# Substitutions in a minibinder against a GNAT family acetyltransferase

The target was a GNAT family acetyltransferase from Bacilli.

Target sequence: MSNYTIIDLNQQPHLIPSAAQWFSQKWQIPAEAYQASMQEMLTSENHVPHWWVCLNKQQDIVAGVGVIDNDFHNRADLTPNLCALYVEPTFRHQGLAGILLTTVGDFLANSGFKKLYLLTDHTTFYERYDWEFLTMVTTEEQSCARIYQKQLRQ

Starting binder sequence: SEILSEKEAKEKIEKVKELLKEISKIYKEIMKKKNKSIKRIARYFYKRVERYAKEALENPKDKKAVMRALEVLETILKVMKALLKYKNN

Here is the predicted structure of the unmutated complex.
Amino acid sequence: MSNYTIIDLNQQPHLIPSAAQWFSQKWQIPAEAYQASMQEMLTSENHVPHWWVCLNKQQDIVAGVGVIDNDFHNRADLTPNLCALYVEPTFRHQGLAGILLTTVGDFLANSGFKKLYLLTDHTTFYERYDWEFLTMVTTEEQSCARIYQKQLRQ
Amino acid sequence: SEILSEKEAKEKIEKVKELLKEISKIYKEIMKKKNKSIKRIARYFYKRVERYAKEALENPKDKKAVMRALEVLETILKVMKALLKYKNN
Repeated sequence: MSNYTIIDLNQQPHLIPSAAQWFSQKWQIPAEAYQASMQEMLTSENHVPHWWVCLNKQQDIVAGVGVIDNDFHNRADLTPNLCALYVEPTFRHQGLAGILLTTVGDFLANSGFKKLYLLTDHTTFYERYDWEFLTMVTTEEQSCARIYQKQLRQ
Repeated sequence: SEILSEKEAKEKIEKVKELLKEISKIYKEIMKKKNKSIKRIARYFYKRVERYAKEALENPKDKKAVMRALEVLETILKVMKALLKYKNN
């Protein structure tokens, strides 16, 4: 049936070190930063930050996504933010991004959130997944970026 | 116990202040770098340092708040050291 397993890292904390290394390799940010955010997840009272990875049958990480309170922009009211969505090239075009986006949305809806936001340079990609352009924002480095929103179920 | 003694609170708050000072020093060095991504990550974690340190400093006998601040600040100190060493152009 499914060749993939979506892992909530809060439920499988032993995977945090390998997940932090994986995100570090994909985004070229020190693994310590991902580790710290995932450690905060373990004690979070409002379910943010939160992190997921996708494993194939060989138990390799092939995709991942995170949620943080602010993805480095000037609109603190536009929270929480989906971040770090990545699918390994050889595993693309199999619906994994859509599955991760649905997983995140359902989790946050069940946690009481009404909306989810993301910061992106893309103009059309997220519209295929029913995200809506909301506004331009200023990043902390004074550049402009796009915020998309997703109304969560219920 | 849920409440720190006066002596315990003083010792732990001094450690919080020491960590905050060390983190702030490294943060200022990171902010001199050209790498925008590293600076953004540092700002994200520095805001968390300020939040947890403030909570502990305002509630110095609250064992939960103070111990969480120590743990968070020690972890973020590792992040800041890693960001400082990260290659930039």

All binder–target structures were computed, and the binding outcomes drawn from them are predictions, not measurements.

## Around the target's I29–E32 stretch

The first candidate carried I41→K in binder helix 2 and was predicted to bind much more weakly than the starting design, which remained the reference. Binder I41 had rested against target I29 and F72, whereas the lysine variant could not be placed on the target with confidence. A charged amine was probably a poor substitute for a branched hydrocarbon beside these nonpolar side chains.

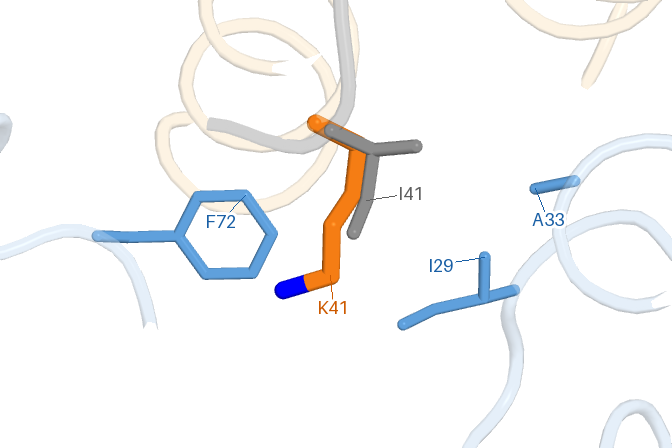
I41→K near target I29, A33 and F72, with the old side chain in gray, the new one in orange and target residues in blue. These views use one predicted model apiece and draw its polar contacts as dashes; the text goes by what most predictions agree on, which may be fewer bonds.

With A82→G in helix 3, the modelled interaction also became much weaker. The methyl group of binder A82 had lain against target E32, and glycine kept no consistent contact. Glycine also favors helices far less than alanine does, so the cost may have combined lost packing with a less stable helix.

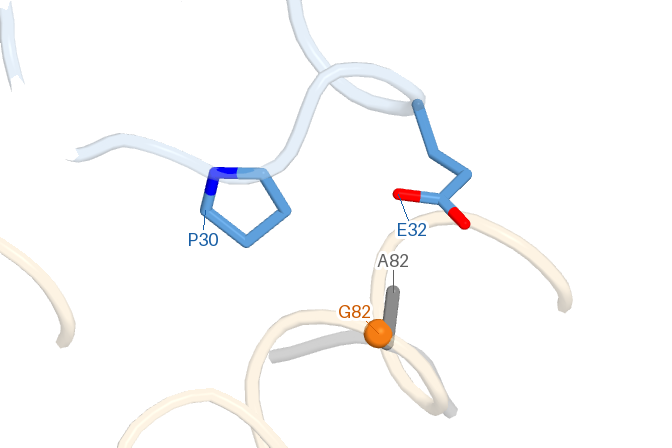
Binder A82→G, shown with target P30 and E32.

## Near target T43 and away from the contact face

The substitution R68→K in helix 3 left predicted binding about the same and was not retained. Binder R68 had only grazed target E45, while the lysine formed a hydrogen bond to target T43. Elsewhere, the hydrogen bond from binder Y52 to target E40 disappeared. The gain and the loss may have offset each other, or both may have mattered little.

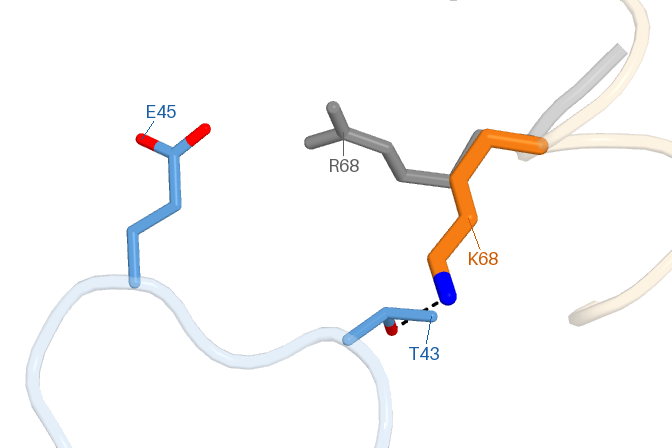
Binder R68→K beside target T43 and E45.

A charge reversal in helix 1, E11→K, made no appreciable difference to the modelled interaction, and the reference stayed as it was. Neither side chain maintained contact with the target, which likely explains why the position accepted either charge.

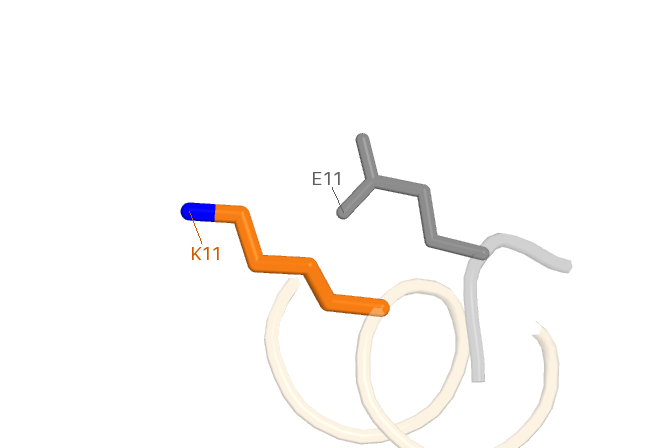
Binder E11→K, with no target residue close enough to be drawn.

## Helix 2 against target A33, A36 and F72

The candidate with F45→P was predicted to bind far more weakly. In the reference, the ring of binder F45 covered target A33 and A36, whose small side chains let a bulky group approach the target helix closely. With proline, no reliable binding arrangement emerged. Proline removed the aromatic surface and, lacking a backbone amide hydrogen, may also have distorted helix 2.

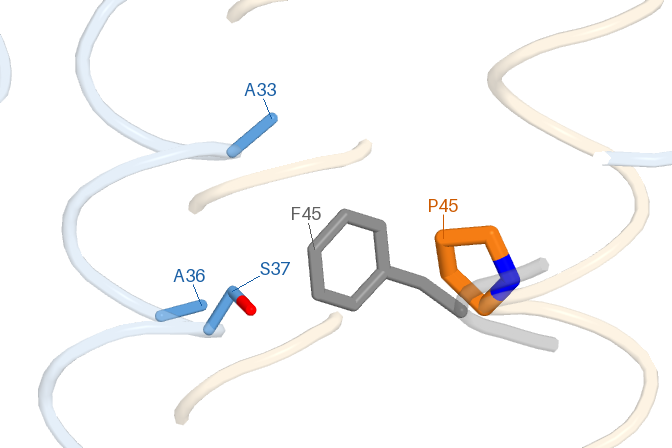
Binder F45→P opposite target A33, A36 and S37.

At the neighboring position, Y44→R weakened the modelled interaction sharply. Binder Y44 had packed against target I68 and F72. Arginine still touched F72 and formed a salt bridge with target D69, but it gave up I68. Meanwhile, binder R48 lost its own salt bridge to D69, and target E40 lost its salt bridge with binder R51 and its hydrogen bond with binder Y52. The new charge pair thus appeared to come at the expense of both aromatic packing and the existing polar network.

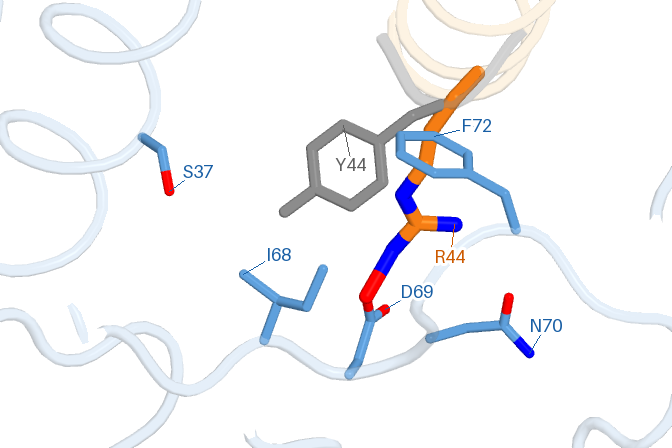
Binder Y44→R among target S37, I68, D69, N70 and F72.

Another substitution at position 45, F45→E, gave much weaker predicted binding. The complex could no longer be modelled with confidence once the ring over target A33 and A36 was gone. Glutamate is well tolerated in helices, so backbone distortion was unlikely to explain both results at this position. The simpler inference was that these alanines need a large nonpolar partner and offer nothing to compensate for burying a carboxylate.

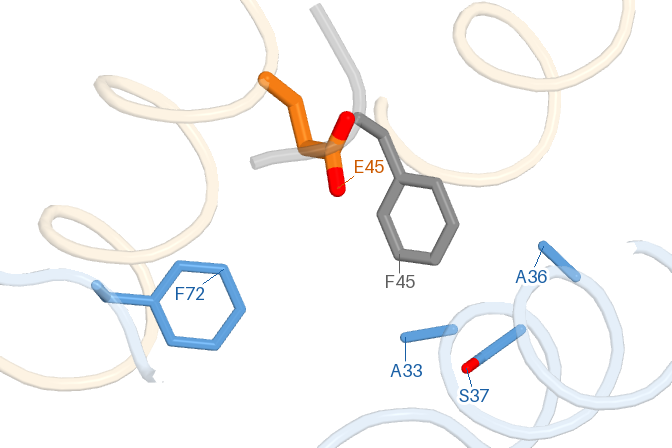
Binder F45→E with target A33, A36, S37 and F72.

The candidate carrying R40→K in helix 2 was predicted to bind more tightly and became the reference. Binder R40 had lain against target F72 and E141, forming a salt bridge with the latter. Lysine preserved these interactions and also packed against target E140. Its slimmer end group may have fitted this acidic loop better while supplying the same positive charge.

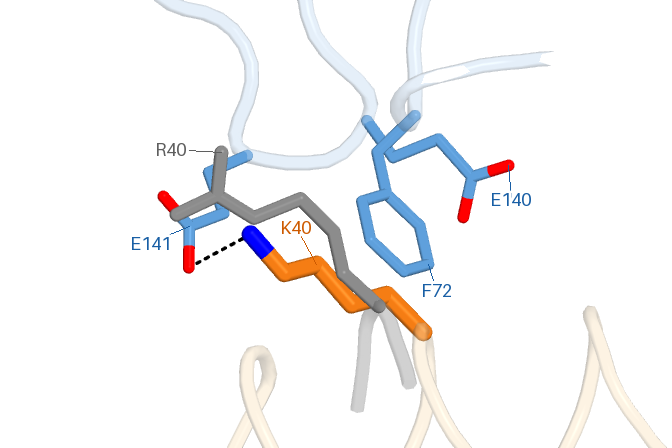
Binder R40→K next to target F72, E140 and E141.

## The flanks at target T43, E45 and E141

Adding E71→I in helix 3 strengthened the modelled interaction. Binder E71 had made only glancing contact with target Q39 and T43, whereas isoleucine settled against T43. A nonpolar side chain plausibly suited the threonine's methyl group, and removing a negative charge may also have helped on this acidic face of the target. The reference now carried R40→K + E71→I.

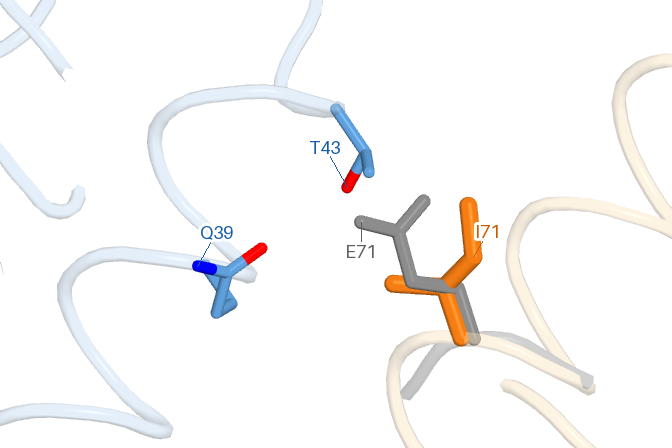
Binder E71→I alongside target Q39 and T43.

Predicted binding was essentially unchanged by K64→R, also in helix 3, and the lysine was kept. Each residue formed a salt bridge with target E45, suggesting that either positively charged group could serve here.

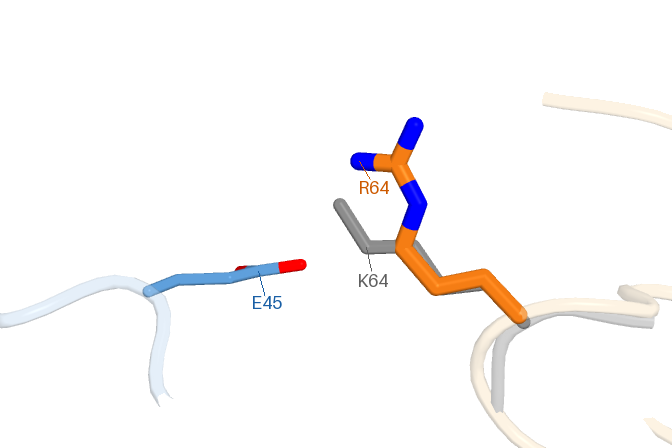
Binder K64→R facing target E45.

The modelled interaction likewise held steady with K36→P, which was not carried forward. Binder K36 only brushed target E141 in the reference, and proline did the same. Position 36 lay toward the start of helix 2, where proline is generally easier to accommodate than in mid-helix, and it seemed to have little contact to lose.

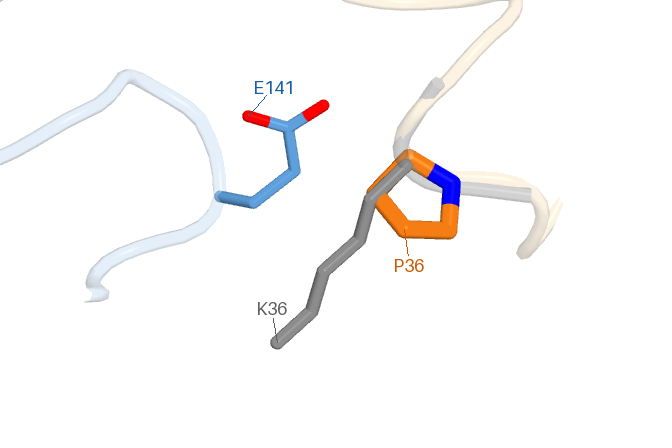
Binder K36→P near target E141.

## Target E40 and D69, and the loop at Q28

The helix 2 substitution Y52→N led to much weaker predicted binding. Binder Y52 had both leaned on target E40 and hydrogen-bonded to it, while the shorter asparagine made no lasting target contact. Helix 3 was affected too: binder K64 lost its salt bridge to target E45, and binder R68 and I71 no longer rested on target T43. Because the R68→K candidate had lost the Y52 hydrogen bond without an evident penalty, the ring's bulk and its support of nearby contacts may have mattered more than that bond alone.

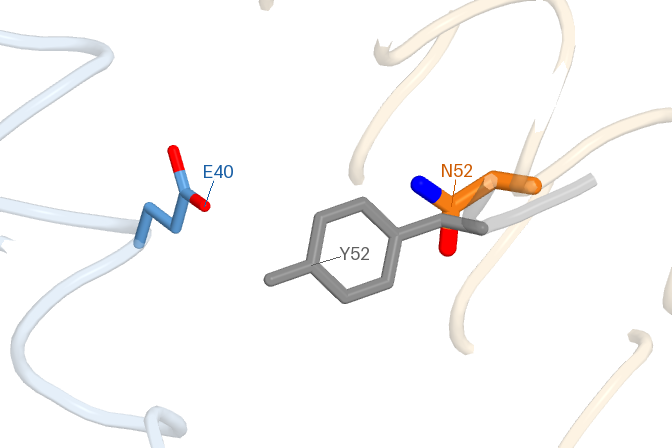
Binder Y52→N, shown with target E40.

One helical turn away, R48→Y made the modelled interaction far weaker. Binder R48 had lain along target E40 and formed salt bridges with E40 and D69. The tyrosine variant yielded no dependable placement on the target. A rigid, neutral ring presumably could not replace a flexible cation reaching between these carboxylates.

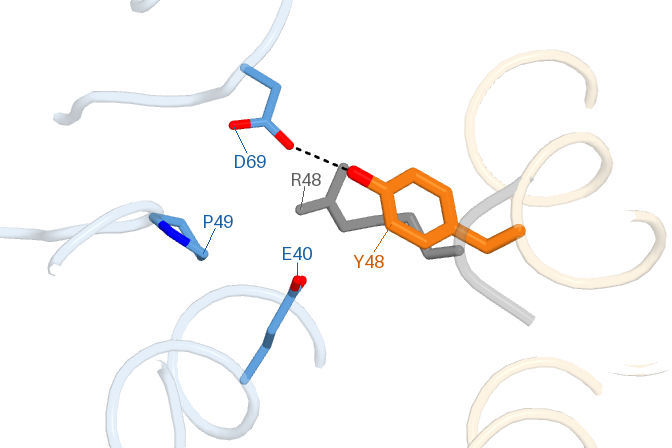
Binder R48→Y with target E40, P49 and D69.

In the binder's C-terminal loop, Y86→K was predicted to bind about as tightly as the reference, which stayed in place. Binder Y86 had hydrogen-bonded to the backbone of target Q28 and rested against target P30, and lysine retained only a light touch on P30. The lost contacts did not register in the outcome, perhaps because this peripheral loop contributed little.

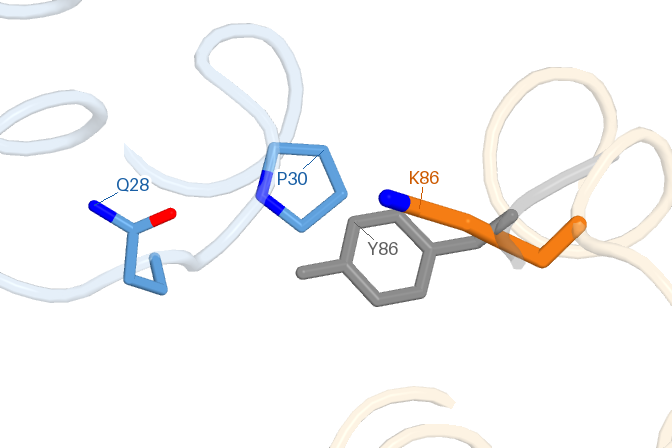
Binder Y86→K beside target Q28 and P30.

The candidate with R48→E in helix 2 was expected to bind much more weakly. In place of the arginine's salt bridges, glutamate brought a negative charge close to target E40 and D69. Binder I71 lost contact with target T43, and binder T75 with target Q39, although binder S37 gained a hydrogen bond to target E141. Charge repulsion was a likely contributor. Together with the tyrosine result, this pointed to a need for positive charge at position 48.

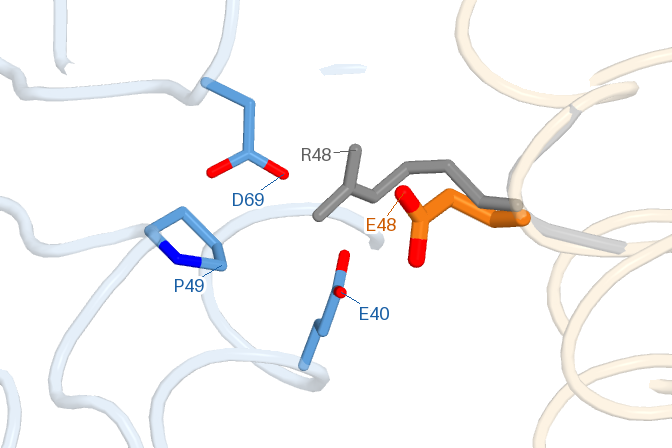
Binder R48→E near target E40, P49 and D69.

## Helix 3 at target A36, and the binder's C-terminal loop

With T75→A in helix 3, the modelled interaction grew stronger, and this candidate became the reference. Alanine touched the same target residues as threonine had, A36 and Q39. New hydrogen bonds appeared elsewhere, from binder S37 to target E141 and from binder R68 to the backbone of target T43. The local contacts alone did not explain the gain. Alanine is smaller and more favorable to helices than β-branched threonine, so it may have stabilized helix 3 or let it seat more closely.

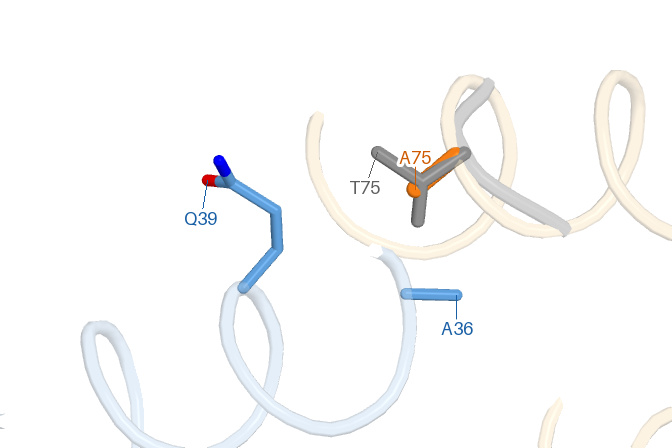
Binder T75→A opposite target A36 and Q39.

The loop substitution Y86→M produced no clear change in predicted binding and was not adopted. Methionine kept the packing against target P30 but lacked the tyrosine's hydrogen bond to the backbone of target Q28. As with lysine at this position, that bond appeared dispensable.

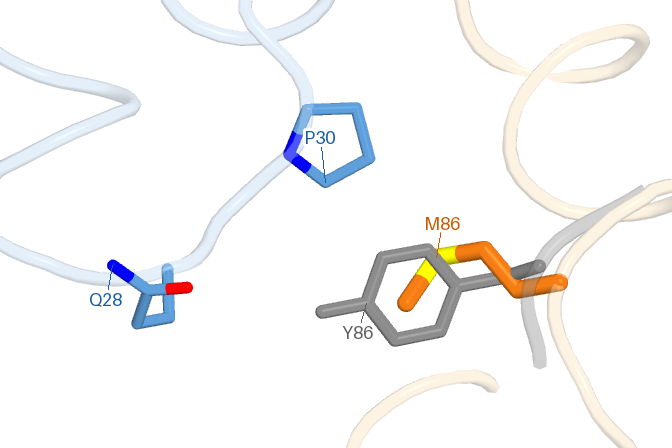
Binder Y86→M next to target Q28 and P30.

## The whole interface

The best design combined R40→K + E71→I + T75→A. It was predicted to bind much more tightly than the starting design, and its interface was modelled with confidence.

Final binder sequence: SEILSEKEAKEKIEKVKELLKEISKIYKEIMKKKNKSIKKIARYFYKRVERYAKEALENPKDKKAVMRALIVLEAILKVMKALLKYKNN

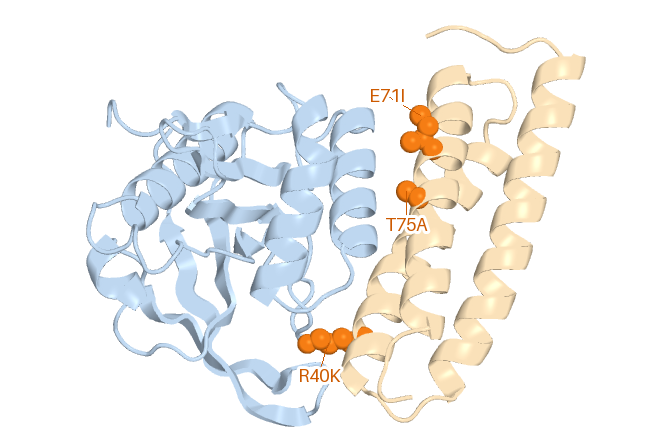
The final complex, with the target in pale blue, the binder in pale orange and the side chains that differ from the start as orange spheres.

The predictions favored a binder whose helix 2 presented nonpolar and aromatic side chains: I41 against target I29, Y44 against target F72, and F45 over target A33 and A36. The target's acidic groups were best met by positive charge, notably binder R48 between target E40 and D69, with the ring of binder Y52 also against E40. At binder position 40, lysine was preferred to arginine beside target E140 and E141. Binder R43 and R51 formed further salt bridges, although neither was varied.

On helix 3, the predictions favored a nonpolar isoleucine at position 71 against target T43, and alanines at position 75, facing target A36 and Q39, and position 82, facing target E32. Binder positions 11, 36, 64, 68 and 86 tolerated the substitutions tried, though only positive residues were examined at 64 and 68. The changes to avoid, according to the models, were charged residues in place of the packing side chains at 41, 44 and 45, proline at 45, loss of the positive charge at 48, a short polar residue at 52 and glycine at 82.